# Reading the interface between a minibinder and an MmcQ/YjbR protein

A lone tryptophan, set on a strand near helices dotted with glutamates, was the most distinctive residue of this site. The target was an MmcQ/YjbR family DNA-binding protein, and its partner was an 89-residue helical minibinder. None of these binders was made or assayed, so every structure and binding effect here is a prediction.

Target sequence: MTVTSEQARQSALALPEAVEQDHHGRPSFRVAGKIFATLWDEHHLNVMLDEGGILTAIQSEPDVCAEVWWGKRLAAVRVDLRRADPEMLAGLLTEAWELRAPKRLLRS

Starting binder: SNEELRAYINRVLELMKKEKSPATALKAIREFFGYAGEQLGLDEFQKKRLAKAADKAEKRGYTLEEIKETVEMFAGVFFRLIKRRSARQ

Modelled complex:
Amino acid sequence: MTVTSEQARQSALALPEAVEQDHHGRPSFRVAGKIFATLWDEHHLNVMLDEGGILTAIQSEPDVCAEVWWGKRLAAVRVDLRRADPEMLAGLLTEAWELRAPKRLLRS
Amino acid sequence: SNEELRAYINRVLELMKKEKSPATALKAIREFFGYAGEQLGLDEFQKKRLAKAADKAEKRGYTLEEIKETVEMFAGVFFRLIKRRSARQ
């Protein structure tokens, strides 16, 4: 099963109040002004999870997910869209979005 | 504590080196993931991801060696999370 860049874009934009905005020449997906994902290139999406999310995602899907480092900071998981399951990707995006969404958007 | 969790993980690794039964090893992996996930404070997305990894090992009929390797790889993740938790506070 594969995910196109357009499917990835639509999955990110399906989240409440998600917006697409340019970030240094690449599409970024934001809620409340905070980036939760970027489309790195046609085949790769960076998803901004916390450390537990990044590391567990990579070990669960090592052929699909890779670490992204910004200097010494583990910043994101990079998802190979050609190998990604759409449901798995939607879950990662929801997780990243929840880390940044205003409380009024979160279910209690 | 982090010291206790590290000791637990090392004990699991030692027990898995000696394990000869795939069925027993699969049961141990689920207990390991459940306990470690809870102690590390993983959220529901992350706990579900661990449970799916254990389910995958069972459904795909992993050999005893593959189960042991899975435990070792996730133990590495857990050690890294303990280290990063200590570095934060």

Each variant was compared with the baseline, meaning the best design up to that point. All mutations were in the binder.

## Helix 3, its neighboring loop and helix 4

The first variant was R49M. The binder's R49, on helix 3, hydrogen-bonded to the target's T56, lay against T56, A57 and S60, and formed a salt bridge with E95. The mutation was computed to be highly unfavorable, and no reliable bound arrangement emerged. Methionine is long and flexible but lacks arginine's charged tip, so the loss of polar contacts was a likely cause.

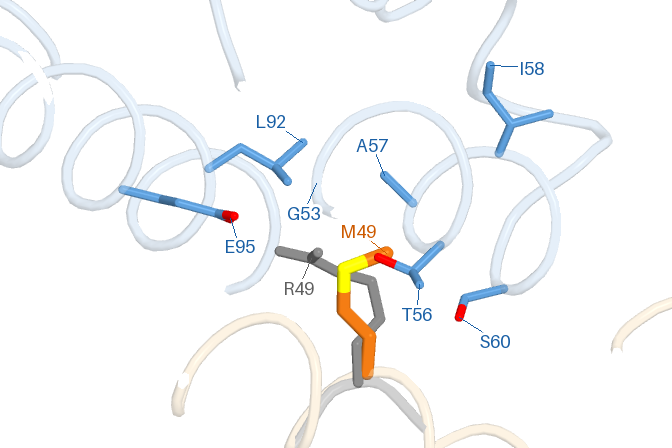
R49M overlaid on the baseline pose, with the old side chain in gray, the new one in orange and target residues, including T56, A57, S60 and E95, in blue. Dashes in these pictures mark polar contacts in a single prediction; a bond that most other predictions lack is treated as absent in the text.

L42M altered a binder loop residue that only grazed the target's G52 and T56. This variant was far inferior by the score and could not be placed on the target with confidence. Leucine's sparse contacts did not explain so large an effect.

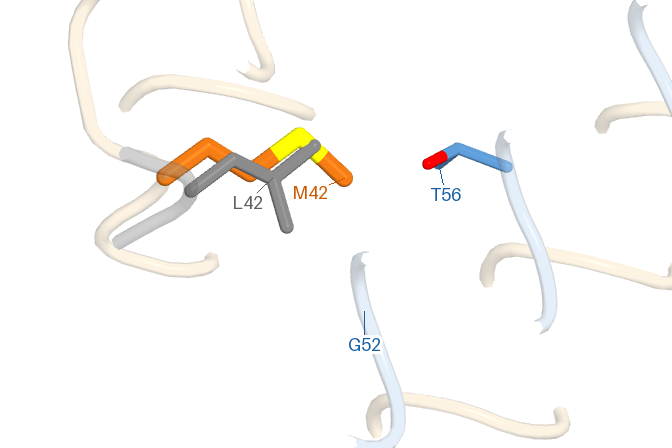
L42M superimposed on the baseline pose, beside target residues G52 and T56.

L42H put a polar ring in place of the same leucine, at the fringe of the target's G52 and T56. It was predicted to bind much more weakly, again with an uncertain pose. Leucine's particular shape may have supported the loop in a way that neither replacement could.

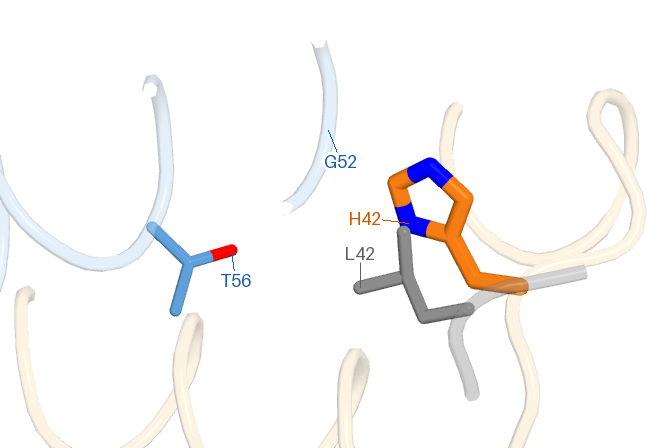
L42H with target residues G52 and T56.

Q46R + R88N changed two binder helices at once. On helix 3, Q46 hydrogen-bonded to the target's D50 and E95 and rested on G52 and G53, while R88 on helix 4 formed a salt bridge with the target's E51. The pair was expected to reduce affinity sharply, and it gave no dependable complex. Arginine may have been too bulky for glutamine's place, or the missing charge at position 88 may have mattered; the effects could not be separated.

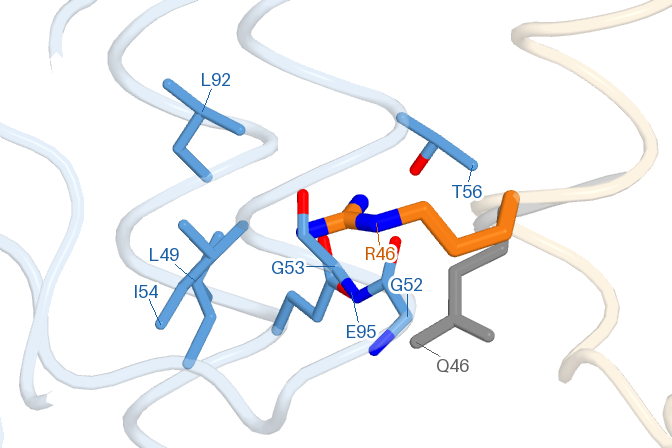
Q46R laid onto the baseline pose, near target residues G52, G53, T56 and E95.

L81V shortened a helix 4 leucine that nestled against the target's E51, G52 and L55. The result was far inferior by the score, with no trustworthy placement of the binder. Glycine leaves room on a helix surface for a partner's side chain, and valine probably could not reach as far into the space over the target's G52.

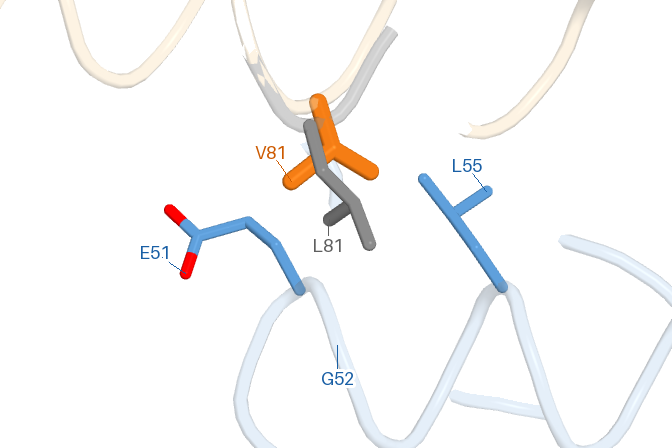
L81V overlaid on the baseline pose, facing target residues E51, G52 and L55.

R49N returned to the binder arginine that spanned the target's T56, A57, S60 and E95. Predicted binding was much weaker. Asparagine still touched and hydrogen-bonded to T56, but the other contacts, including the salt bridge, were gone. The binder's F45 also lost touch with the target's T94 and E98, as did the binder's Q46 with the target's G53. A hydrogen bond to T56 was apparently not enough to keep helix 3 seated.

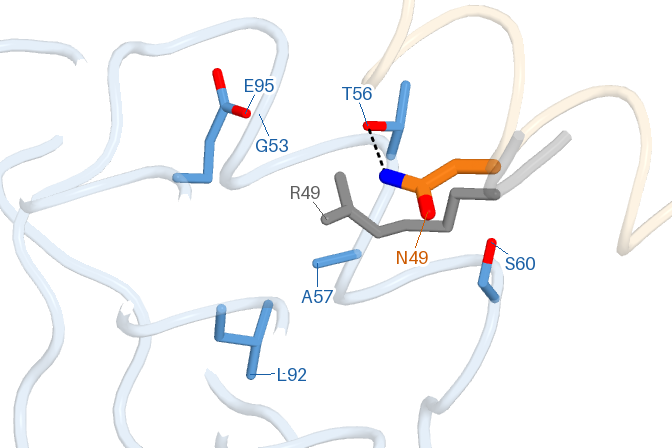
R49N among target residues including T56, A57, S60 and E95.

L42F + L81F enlarged two binder leucines, the first skimming the target's G52 and T56 and the second pressed against E51, G52 and L55. The combination was computed to be strongly unfavorable, and its binding geometry was unresolved. Either ring might have crowded the area around the target's G52, but neither was tried alone.

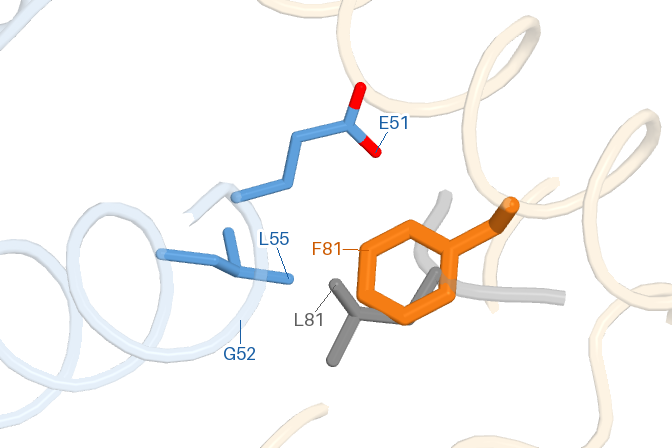
L81F with target residues E51, G52 and L55.

F45L removed an aromatic ring from helix 3, where it had lain across the target's T94, E95 and E98. A large reduction in affinity was expected, and no convincing pose was found. Leucine preserved the hydrophobic character, which suggested that the breadth and flatness of the ring mattered.

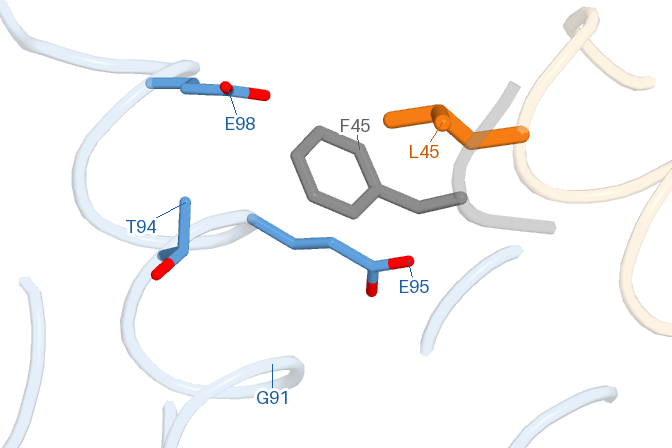
F45L beside target residues G91, T94, E95 and E98.

F45D + F74I replaced both that ring over the target's T94, E95 and E98 and a helix 4 phenylalanine that leaned on the target's Q59. By the score, this variant was far inferior, and its position on the target was uncertain. Aspartate would bring negative charge toward two glutamates, a plausible penalty, although F74I could also have contributed.

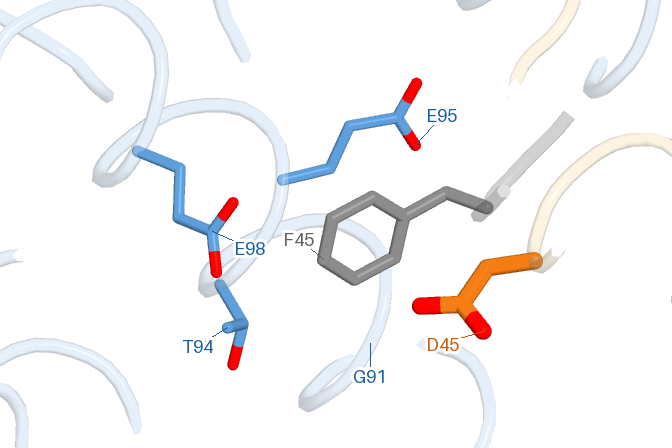
F45D superimposed on the baseline pose, with target residues G91, T94, E95 and E98.

R49V put a short, branched side chain where the binder's arginine had reached the target's T56, A57, S60 and E95. It was predicted to bind far more weakly and yielded no reliable complex. Together with methionine and asparagine, valine suggested that this position needed arginine's combination of reach and positive charge. The starting design remained the baseline.

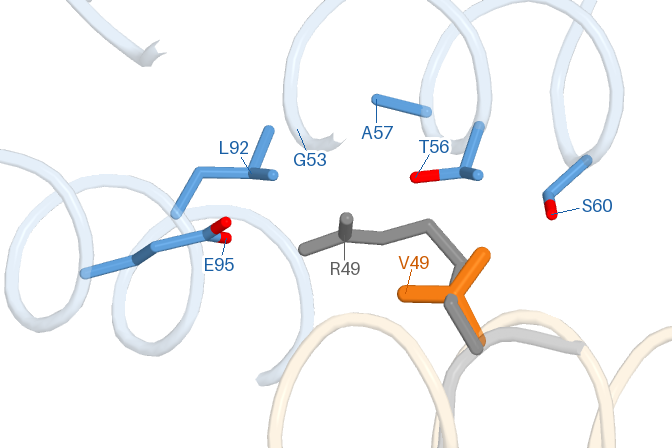
R49V laid onto the baseline pose, near target residues T56, A57, S60 and E95.

## Around the target's Q59, E95 and S60

F74T exchanged the helix 4 ring resting on the target's Q59 for a small side chain with a hydroxyl group. The mutation was expected to enhance affinity and entered the baseline. Threonine stayed against Q59 and added a hydrogen bond to it, while the binder's L50 came into contact with the target's T56. A hydroxyl suits glutamine's amide, and either new contact may have helped in this particular sequence.

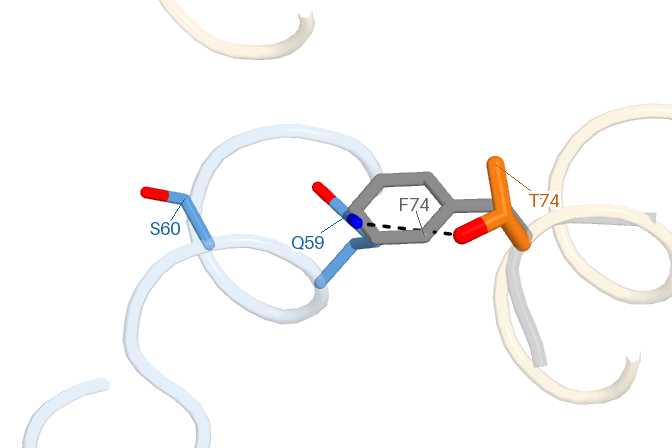
F74T with target residues Q59 and S60.

D43S removed a negative charge from the binder's loop, where aspartate had been close to the target's equally negative D50 and E95. This variant was superior by the score, and the mutation was carried forward with F74T. Serine made only glancing contact with E95, so the benefit probably came from relieving repulsion. A residue can influence an interface through its charge even when it buries little surface.

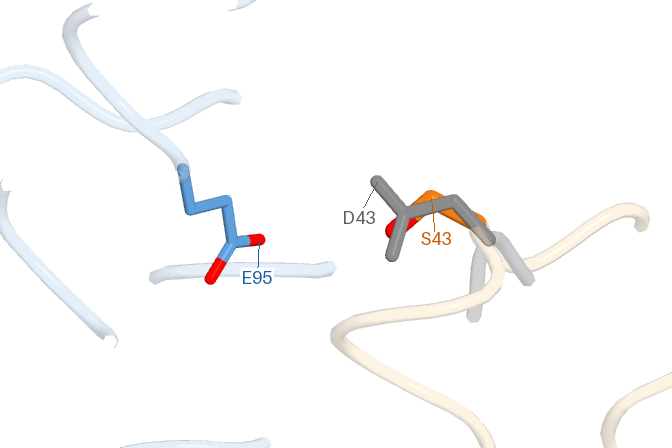
D43S next to the target's E95.

K56R swapped one positive residue for another on helix 3, where lysine formed a salt bridge with the target's E61. Predicted binding was essentially unchanged, and lysine stayed. Arginine preserved the bridge and hydrogen-bonded to both the side chain and the backbone of the target's S60. Such bonds may earn little when they merely replace bonds to water.

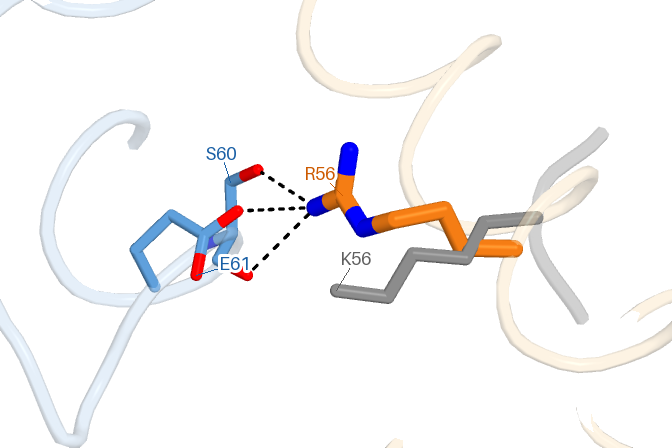
K56R with target residues S60 and E61.

## Along helix 4

R84F replaced a binder arginine that lay against the target's E51 and paired with its charge. The change was computed to be favorable and joined D43S and F74T in the baseline. Phenylalanine kept contact with E51 and also reached the target's strand residues L74 and W69, the site's tryptophan. Covering this hydrophobic patch seemed to be worth more than the salt bridge, perhaps partly because the binder's R88 still offered E51 a charged partner.

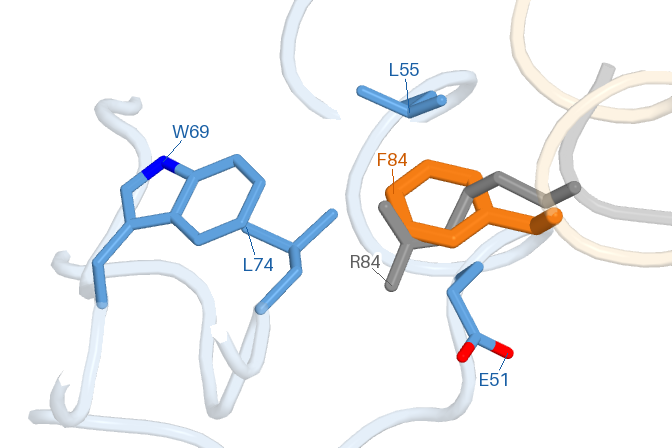
R84F among target residues E51, L55, W69 and L74.

T74F restored the binder's original phenylalanine in place of the threonine that hydrogen-bonded to the target's Q59. The variant was about level with the baseline by the score, so threonine was retained. The ring settled against Q59 without the hydrogen bond, and the binder's L50 lost its contact with the target's T56. Threonine's earlier advantage therefore seemed to depend on the rest of the sequence, for reasons the contacts did not reveal.

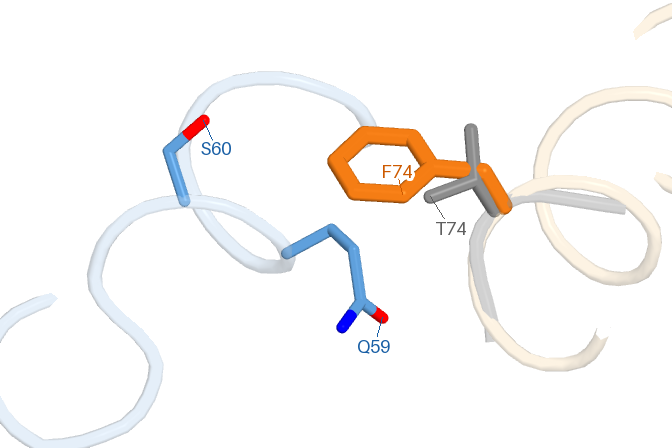
T74F beside target residues Q59 and S60.

R88K changed the arginine near the binder's C-terminus that formed a salt bridge with the target's E51. No appreciable change in affinity was expected, and the baseline kept arginine. Lysine made the same bridge, suggesting that either positive side chain could serve.

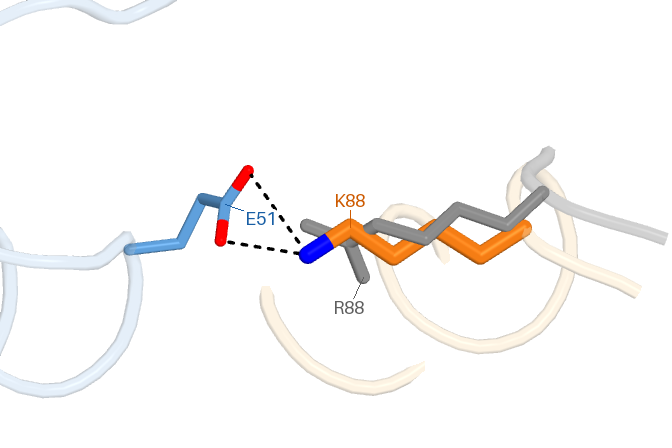
R88K with the target's E51.

M73G + T74Y altered adjacent binder residues that both met the target's Q59, methionine by packing and threonine through a hydrogen bond. This variant was predicted to bind more tightly, and both mutations were adopted. Tyrosine lay against Q59, glycine scarcely reached it, and the binder's L50 no longer touched the target's T56. Removing methionine's bulk may have let the ring settle more comfortably, since phenylalanine had brought no gain while methionine was present. Neither mutation was tried alone, however, so the credit belonged to the pair.

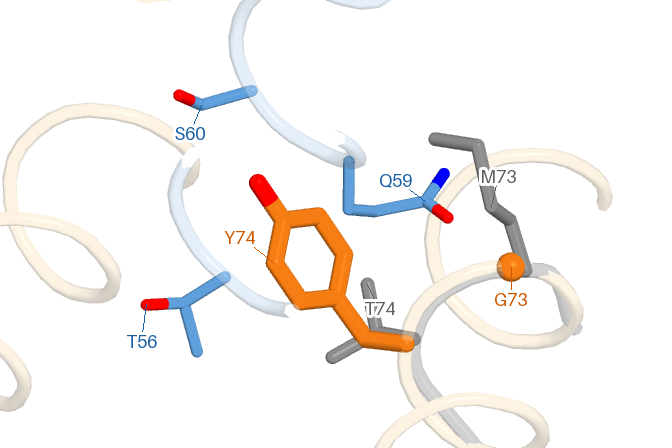
M73G + T74Y with target residues T56, Q59 and S60.

## The edge of helix 3

K56Y replaced a binder lysine that, in this baseline, only brushed the target's S60. The mutation was computed to be roughly neutral and was not kept. Tyrosine found no consistent contact with the target. As with K56R, the result suggested a peripheral position that contributed little.

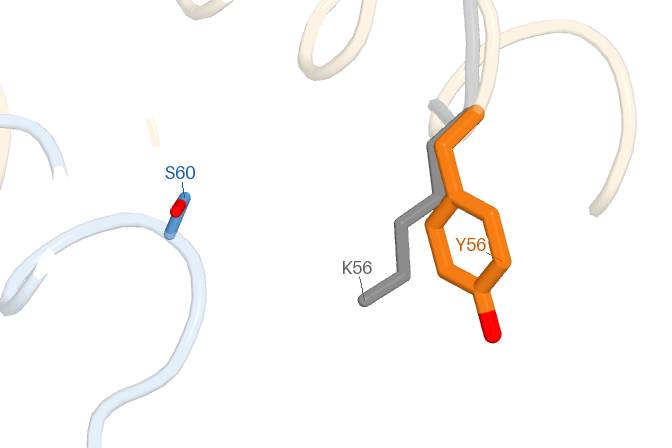
K56Y near the target's S60.

## The interface as a whole

The best design overall carried D43S + M73G + F74Y + R84F relative to the start. It was far superior to the starting binder by the score, and its interface was predicted with confidence.

Final binder: SNEELRAYINRVLELMKKEKSPATALKAIREFFGYAGEQLGLSEFQKKRLAKAADKAEKRGYTLEEIKETVEGYAGVFFRLIKFRSARQ

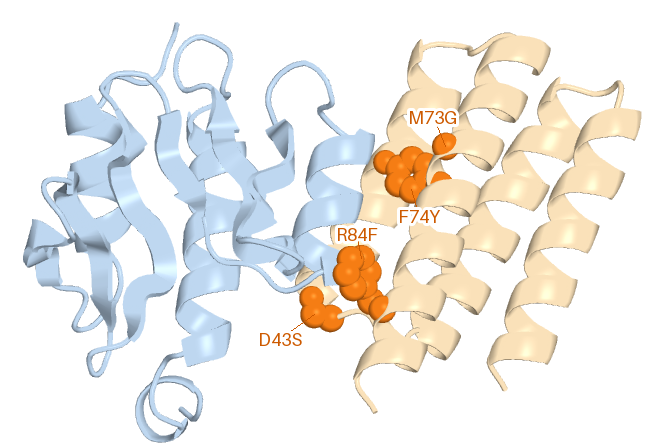
The whole final complex, with the target in pale blue, the binder in pale orange and the side chains that differ from the start as orange spheres.

On the binder's helix 3, the predictions favored keeping three residues. F45 supplied a broad ring across the target's T94, E95 and E98. Q46 offered a neutral amide to the target's D50 and E95, although it was only mutated as part of a pair. R49 provided a long, positive side chain linking the target's T56 and E95. In the neighboring binder loop, leucine was preferred at position 42, and neutral serine over aspartate at 43.

On helix 4, the predictions favored a hydrophobic face. The binder's V77, L81 and F84 all met the target's L55 in the final model, with leucine covering the target's G52 and phenylalanine extending to W69 and L74. Glycine at binder position 73 and tyrosine at 74 were favored together opposite the target's Q59. Positive residues flanked this face: the binder's R80, which like V77 was never varied, paired with the target's E67, and either arginine or lysine at 88 paired with the target's E51.

The predictions argued against acidic binder residues near the target's D50 and E95, against shrinking the binder's F45 or L81, and against replacing its L42 or R49. What they favored for this target was close packing on its helices, positive partners for its glutamates and an aromatic ring beside its tryptophan.